Mutating an antibody Fv against a PRC-barrel protein

The target is a PRC-barrel domain-containing protein from Bacillaceae, and the sequence used here may be a single domain of it. Its binding site spans several strands, the adjoining loops and a short helical stretch, mixing hydrophobic side chains with charged ones.

Target sequence: MRLSQLSGKELIDIERGQKLGVLGQTDLLFDEKTGLLKALIIPKSSWMGLKRREQDISIPWHHIETIGRDMIIVQNNKKD

Starting Fv, heavy and light variable domains: VH: EVQLQESGPSLVKPSQTLSLTCSVTGDSKNIDLWNWIRKFPGNKLEYMGYIYSEEYINYSPSLKSRISITRDTSKNQHYLQLNSVTSEDTATYYCASGDPSKWLVMVYWGQGTTLTVSS VL: DIVMTQSHKFMSTSVGHRVSITCKASQDVMWQVAWYQQKPGQSPKLLIYWASNRHTGVPDRFTGSGSGTDFTLTISNVQSEDLADYFCQQSLFLPPTFGGGTKLEIK

Modelled complex:
Amino acid sequence: MRLSQLSGKELIDIERGQKLGVLGQTDLLFDEKTGLLKALIIPKSSWMGLKRREQDISIPWHHIETIGRDMIIVQNNKKD
Amino acid sequence: EVQLQESGPSLVKPSQTLSLTCSVTGDSKNIDLWNWIRKFPGNKLEYMGYIYSEEYINYSPSLKSRISITRDTSKNQHYLQLNSVTSEDTATYYCASGDPSKWLVMVYWGQGTTLTVSS
Amino acid sequence: DIVMTQSHKFMSTSVGHRVSITCKASQDVMWQVAWYQQKPGQSPKLLIYWASNRHTGVPDRFTGSGSGTDFTLTISNVQSEDLADYFCQQSLFLPPTFGGGTKLEIK
């Protein structure tokens, strides 16, 4: 899967059963030495739909539970 | 263990540029997120900004026009510059960082350095 | 910016009692909240991250709870060394922002 394929997917907070919005272009932060992913960055201009967000969002990568065809599931995964 | 230490002047005149250094020692090879936070005399904390991996920078909107955060990886140091300071910039300045698994959670803190802006 | 509000600037309690410190976010921050303790003359220390996860070495009497906009740090069996300022911090929206702090006094 390429990073550009996250565009058009809906971000879902499964802990609260909330839809957070449909993504446009996103970015990834990763450790250059290890290749480990750190965070999903969602620029304020990235959201699709009628309303703009006022601030960029940063989600720890380890909270990304599933990347499906139409949605990205986030949850508060227990560390370890 | 990672240790952070802030250094720089304790007194700066209004309209000058504040310049502080964060020196990093210990086992920091897996740490790539470096933050600056300040605490005002009223005990309020303000997040100032971060630099991640030398290239990804985010600043608090209230400071965006005056702040610069940079890194020198060869010296294992990070720098804060704040232009055009006023007495409202009098504060204790901290550098802080997290471990690789806790994005934007401040696990390691320097001891802090108090800076007074006074004529 | 996302405002984190700690409605009580000061709280007072006695050794052995239970106290709850609250923090309210101006927007839904999911679970992306940390709690810090700052004892007099010291730098802040991490207590809780991601709403409810206790940082290594933090005593079990410190617990975090909440999600969305309402968060609580609960200190059970308060000890005299718990005299400190307590700050919440959200990290979902960039930049992160801190609450105004709550000073816990021990009688």
């Amino acid at each position: 899967m390429r990073l550009s394929q996250l565009s058009g997917k809906e971000l879902i907070d499964i802990e609260r059963g909330q839809k957070l919005g449909v993504l446009g272009q996103t970015d990834l932060l990763f450790d250059e030495k290890t290749g480990l992913l750190k965070a999903l960055i969602i620029p304020k201009s990235s959201w699709m739909g009628l309303k703009r967000r006022e601030q960029d969002i940063s989600i720890p990568w380890h909270h990304i539970e599933t990347i499906g065809r139409d949605m990205i599931i986030v949850q508060n995964n227990k560390k370890d | 263990e990672v240790q952070l230490q802030e250094s720089g002047p304790s007194l700066v005149k209004p309209s000058q540029t504040l310049s502080l250094t964060c020196s990093v020692t210990g086992d920091s090879k897996n740490i790539d997120l470096w933050n600056w936070i300040r605490k005002f005399p009223g005990n309020k904390l303000e997040y100032m900004g971060y630099i991640y991996s030398e290239e990804y920078i985010n600043y608090s909107p209230s400071l965006k026009s005056r702040i610069s955060i940079t890194r020198d990886t060869s010296k294992n140091q990070h720098y804060l510059q704040l232009n055009s300071v006023t007495s409202e910039d009098t504060a204790t300045y901290y550098c802080a960082s997290g471990d690789p698994s806790k994005w934007l959670v401040m696990v390691y803190w320097g001891q802090g350095t108090t800076l007074t802006v006074s004529s | 910016d996302i405002v984190m509000t700690q409605s009580h600037k000061f709280m007072s309690t006695s050794v052995g009692h239970r106290v709850s410190i609250t923090c309210k976010a101006s927007q839904d921050v999911m679970w992306q909240v940390a709690w810090y303790q700052q004892k007099p003359g010291q730098s802040p220390k991490l207590l809780i991250y991601w709403a409810s996860n206790r940082h290594t070495g933090v005593p079990d009497r410190f617990t975090g709870s909440g999600s969305g906009t309402d968060f609580t740090l609960t200190i059970s069996n308060v000890q005299s060394e718990d005299l400190a300022d307590y700050f919440c911090q959200q990290s979902l929206f960039l930049p992160p922002t801190f609450g105004g702090g709550t000073k816990l006094e021990i009688k």

Residues are numbered sequentially along each chain, not by an antibody numbering scheme. None of these binders has been made or assayed, and every structure and binding effect is a prediction. Each variant is built from the best design so far, called the reference, and compared with it. The starting Fv is the initial reference.

We begin with heavy Trp103Ile, in CDR-H3. The tryptophan lies against target Leu29, Ala39 and Pro60 and hydrogen-bonds to Ser58. The predicted verdict is an impaired binder, and no reliable bound structure emerges. Isoleucine is hydrophobic too, but it probably cannot span the same surface, and its side chain offers no hydrogen bond.

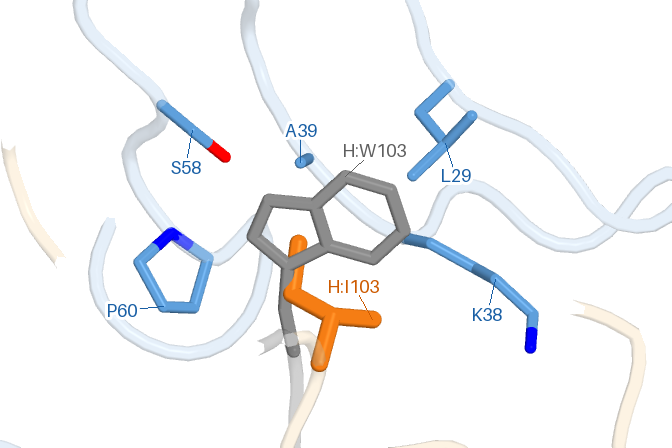
Heavy Trp103Ile near target Leu29, Ala39, Ser58 and Pro60, with the old side chain in gray, the new one in orange and target residues in blue. Only one of the repeated predictions is pictured each time, with dashes for its possible hydrogen bonds; the discussion ignores those that don't recur across predictions.

The next variant combines light Trp31Thr and Phe93His. Trp31, in CDR-L1, touches target Asp13, Glu15, Val74, Gln75 and Asn76 and hydrogen-bonds to His63, while Phe93, in CDR-L3, rests on Gln55 and Ile57. In this variant, predicted recognition of the target is far poorer, with no dependable placement of the Fv. Losing the broad indole ring is a plausible cause, but the two mutations cannot be judged separately.

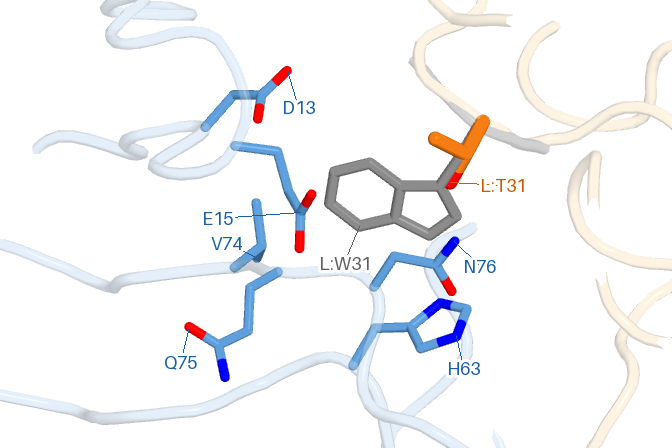
Light Trp31Thr, overlaid on the reference pose, with target Asp13, Glu15, His63 and Val74.

Light Gln32Gly removes a CDR-L1 side chain that contacts target Pro60 and hydrogen-bonds to His63. Given this mutation, the variant is expected to fall far short of the reference in binding. Its position on the target is uncertain. Glycine probably leaves a gap over Pro60 and may also loosen the loop that carries light Trp31.

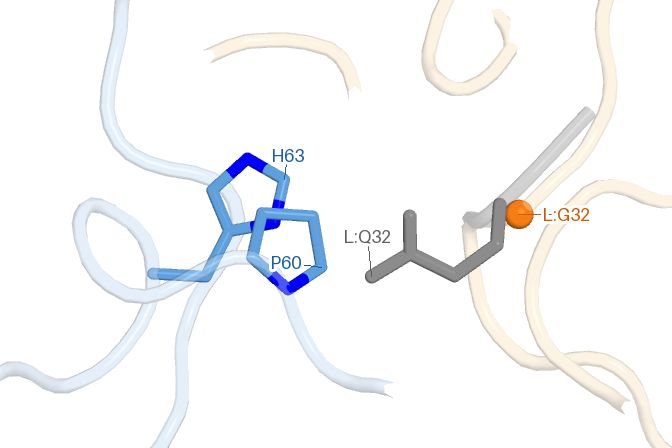
Light Gln32Gly, overlaid on the reference pose, with target Pro60 and His63.

Heavy Tyr56Thr is paired with light Leu92Glu. Tyr56, in CDR-H2, covers target Leu29. Leu92, in CDR-L3, sits against target Ile57 and makes a backbone-to-backbone hydrogen bond with Ser58. With these mutations, the binder is predicted to hold the target much less firmly, and no convincing complex forms. Either could be responsible, since threonine offers less surface to Leu29 and glutamate brings a charge to a hydrophobic contact.

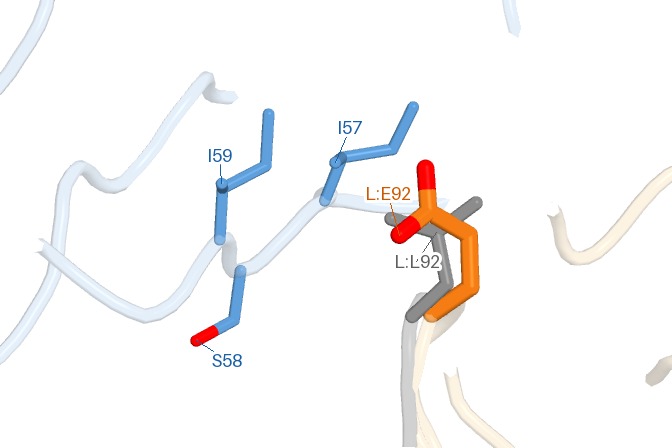
Light Leu92Glu, overlaid on the reference pose, with target Ile57, Ser58 and Ile59.

Light Leu94Lys alters another CDR-L3 residue. The leucine packs against target Asp56 and Ser58, and its backbone hydrogen-bonds to Gln55 and Asp56. The computed verdict is a severely impaired binder, without a trustworthy pose. Although lysine might seem a natural partner for Asp56, the position appears to need a nonpolar side chain, perhaps to shelter the backbone hydrogen bonds from water.

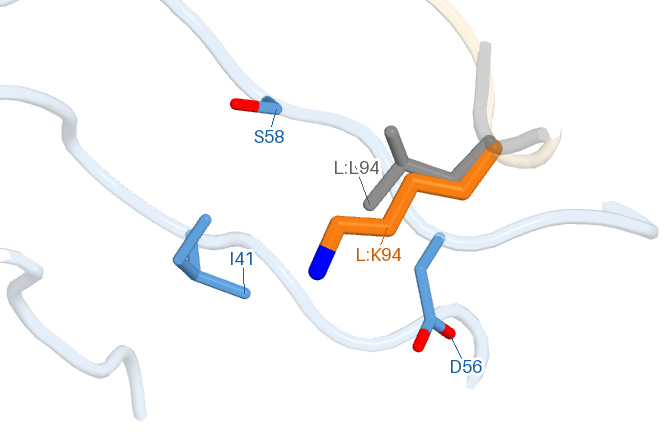
Light Leu94Lys with target Ile41, Asp56 and Ser58.

Heavy Tyr56Met and light Leu92Lys revisit the residues that touch target Leu29 and Ile57, respectively. In this variant, modelled recognition is far poorer, and the binding arrangement is again unresolved. Both charges have now fared badly at light 92, which suggests a preference for hydrophobic groups. Each came with the loss of heavy Tyr56, however, so the blame cannot be assigned.

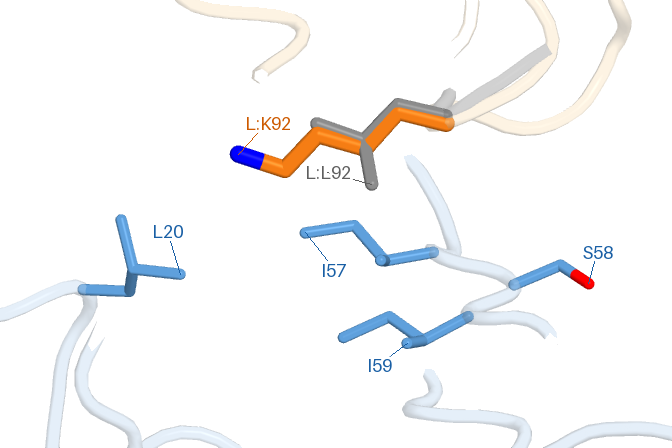
Light Leu92Lys with target Leu20, Ile57, Ser58 and Ile59.

Light Trp50Lys replaces a CDR-L2 ring that lies across target Pro60, His62 and His63, at a position whose backbone hydrogen-bonds to Asn76. Given this mutation, binding is expected to fall well below that of the reference. No well-defined complex results. Proline and histidine rings pack well against a flat aromatic face, which a flexible, charged lysine probably cannot imitate.

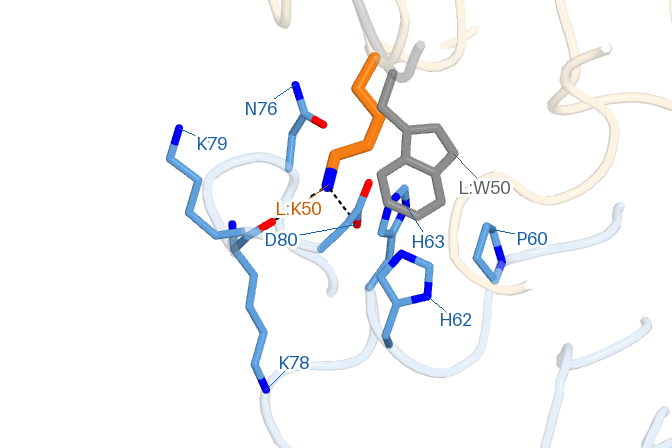
Light Trp50Lys with target Pro60, His62, His63 and Asn76.

Heavy Tyr52Phe comes together with light Leu94Ile. Tyr52, in CDR-H2, contacts target Leu29 and hydrogen-bonds to the backbone of Phe30, while Leu94 lies along Gln55, Asp56 and Ser58. With this pair, the binder is predicted to hold the target more firmly, and it becomes the reference. Heavy Phe52 gives up the hydrogen bond but packs against target Leu29, Phe30 and Lys38, and light Ile94 keeps the contacts of leucine. The ring may settle better without its hydroxyl, or the β-branched isoleucine may favor an extended backbone; neither contribution is isolated.

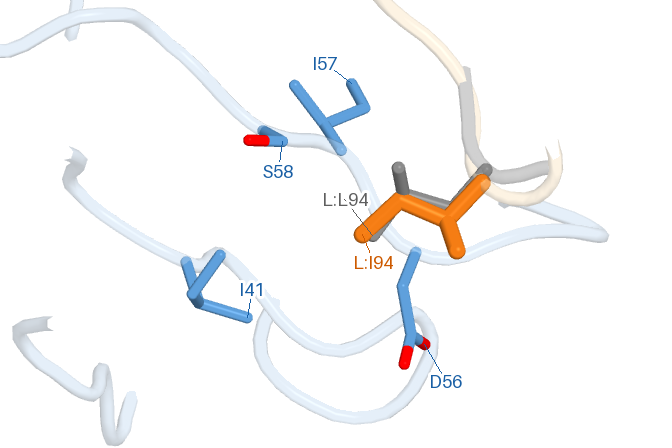
Light Leu94Ile with target Ile41, Asp56, Ile57 and Ser58.

Light Phe93Tyr adds a hydroxyl to the ring resting on target Gln55 and Ile57. The predicted verdict is a roughly equivalent binder, so phenylalanine stays. Tyrosine preserves the packing and hydrogen-bonds to target Arg53, while light Asp1 gains a backbone hydrogen bond to Gln55. These bonds may do little more than replace bonds to water.

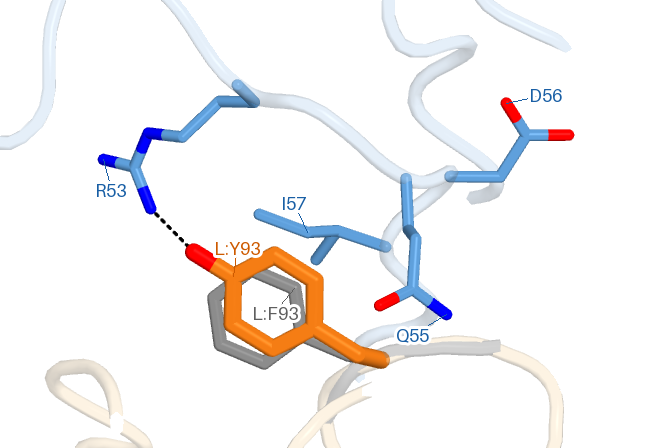
Light Phe93Tyr with target Arg53, Gln55, Asp56 and Ile57.

Light Leu92Phe enlarges the side chain against target Ile57, beside the backbone bond to Ser58. In this variant, predicted recognition is better, and the mutation is carried forward. Phenylalanine retains both contacts and reaches target Ile59, which light Met30 now touches as well. Light Gln32 trades its hydrogen bond to His63 for one to the Ser58 backbone, and light Ser91 also gains a backbone hydrogen bond to Ser58. The larger ring probably fills this hydrophobic patch more completely.

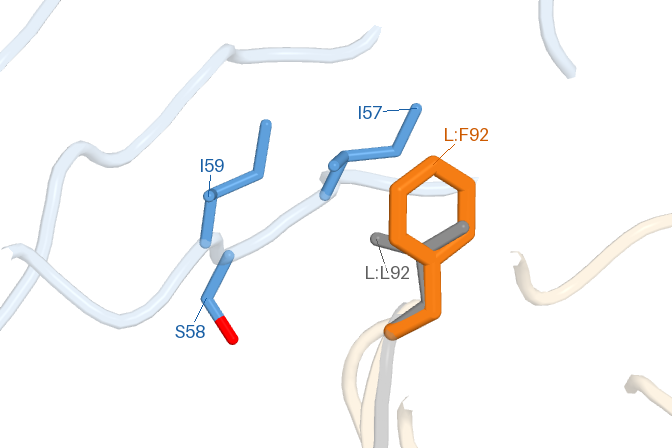
Light Leu92Phe with target Ile57, Ser58 and Ile59.

Heavy Trp103Gln and light Trp50Leu replace two rings that meet at target Pro60, the heavy one also covering Leu29 and Ala39, the light one His62 and His63. Given both mutations, the variant is expected to bind far more weakly than the reference, and it cannot be placed with confidence. Their separate costs are unknown, but the result agrees with the earlier single mutations in suggesting that these positions need large aromatic surfaces.

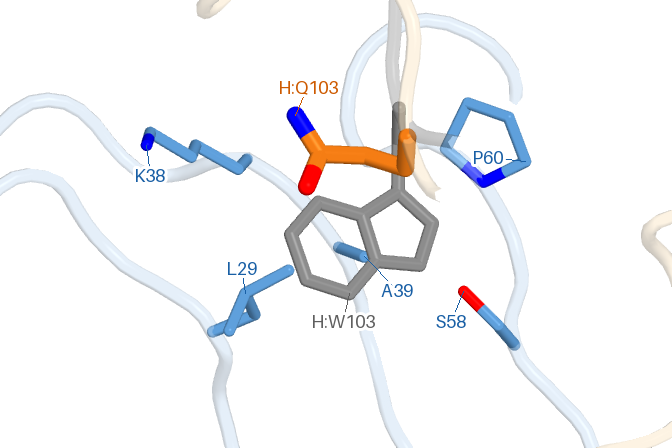
Heavy Trp103Gln with target Leu29, Ala39, Ser58 and Pro60.

Heavy Glu54Ser changes a CDR-H2 residue whose negative charge lies close to that of target Glu32. With this mutation, the binder is predicted to hold the target more firmly, and the variant becomes the reference. The serine only grazes Glu32, and a contact between light Asn53 and target Lys78 disappears. The gain therefore most likely comes from relieving charge repulsion.

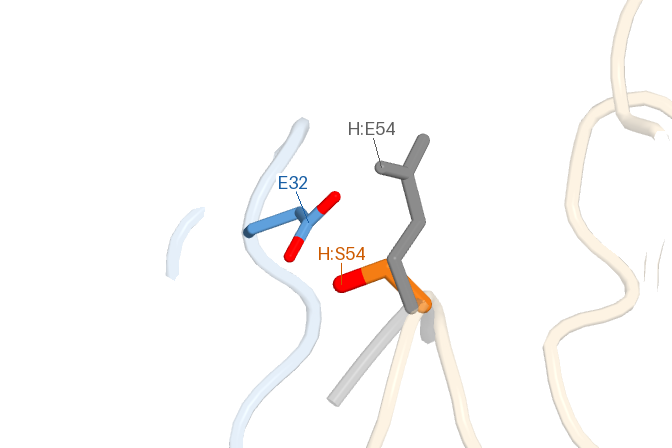
Heavy Glu54Ser with target Glu32.

Heavy Glu55Gly removes the neighboring glutamate, which has no persistent contact with the target. The computed verdict is an impaired binder, and Glu55 is retained. Glycine makes no lasting contact either, so the contacts do not explain the loss. Added flexibility in CDR-H2 is one possibility.

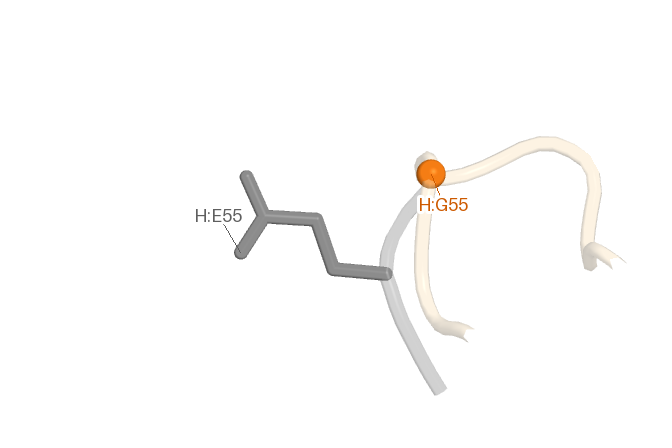
Heavy Glu55Gly, with no target residue near enough to be drawn.

Heavy Lys102Ser shortens a CDR-H3 side chain that likewise makes no stable contact. In this variant, modelled recognition is better, and it takes over as the reference. Ser102 touches target Lys79 and makes a backbone hydrogen bond to Lys38. Lys79 also gains a salt bridge with heavy Asp99 and packing from light Tyr49, while the backbone of heavy Lys29 bonds to target Lys33. Removing a long, positive side chain probably lets the lysine-rich tail of the target approach.

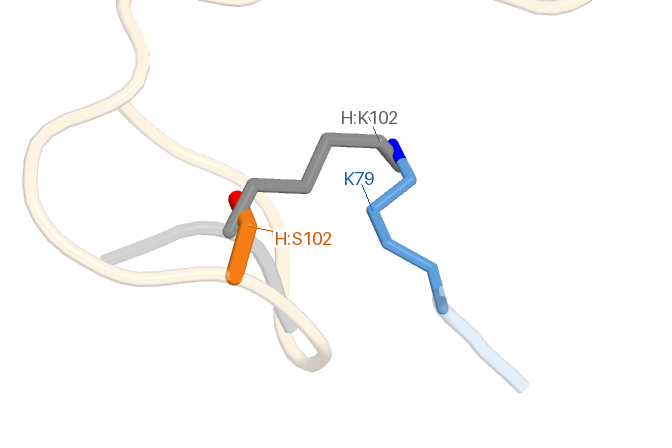
Heavy Lys102Ser with target Lys79.

Heavy Phe52Asn puts a small amide in place of the ring against target Leu29, Phe30 and Lys38. Given this mutation, the variant is expected to fall far short of the reference in binding. Asparagine scarcely reaches Leu29. Heavy Asp32 loses its packing and salt bridge with target Lys38, and heavy Lys29 loses its bond to Lys33, although light Ser91 makes a backbone bond to Ser58. A ring here, whether tyrosine or phenylalanine, seems to support the surrounding polar contacts.

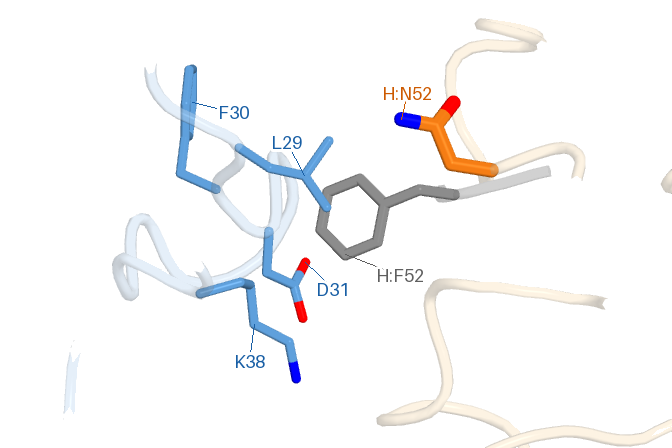
Heavy Phe52Asn with target Leu29, Phe30, Asp31 and Lys38.

The best design overall carries heavy Tyr52Phe, Glu54Ser and Lys102Ser with light Leu92Phe and Leu94Ile. It is predicted to bind far better than the starting Fv, through a confidently modelled interface in which heavy Ser54 now hydrogen-bonds to target Glu32.

Final sequence: VH: EVQLQESGPSLVKPSQTLSLTCSVTGDSKNIDLWNWIRKFPGNKLEYMGYIFSSEYINYSPSLKSRISITRDTSKNQHYLQLNSVTSEDTATYYCASGDPSSWLVMVYWGQGTTLTVSS VL: DIVMTQSHKFMSTSVGHRVSITCKASQDVMWQVAWYQQKPGQSPKLLIYWASNRHTGVPDRFTGSGSGTDFTLTISNVQSEDLADYFCQQSFFIPPTFGGGTKLEIK

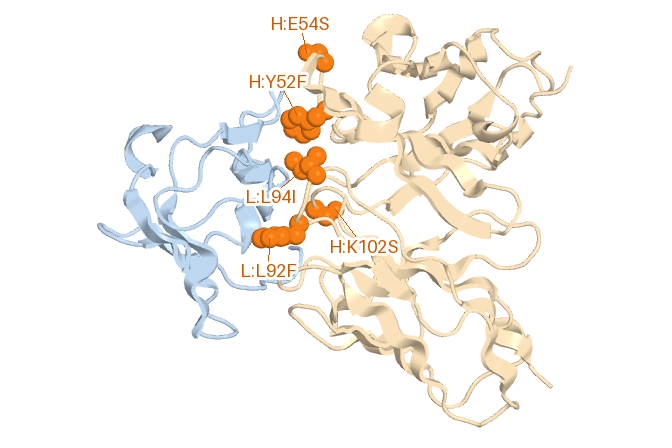
The final complex, with the target in pale blue, the binder in pale orange and side chains that differ from the start as orange spheres.

For this target, the predictions favor broad aromatic coverage: heavy Trp103 over target Leu29, Ala39 and Pro60, heavy Phe52 against Leu29, Phe30 and Lys38, and light Trp50 across Pro60, His62 and His63. Light Gln32 is worth keeping beside Pro60. So, probably, are light Trp31 and heavy Tyr56, though they were changed only in pairs. Along target residues 55 to 59, the predictions favor backbone hydrogen bonding flanked by hydrophobic side chains, with phenylalanine at light 92, phenylalanine or tyrosine at light 93, and isoleucine or leucine at light 94.

At the edges, they favor small, neutral side chains at heavy 54 and 102, which avoid like charges near target Glu32 and Lys79, together with heavy Asp32 and Asp99 as partners for target Lys38 and Lys79. They disfavor shrinking the central rings, placing charges on the hydrophobic contacts, and introducing glycine at light 32 or heavy 55.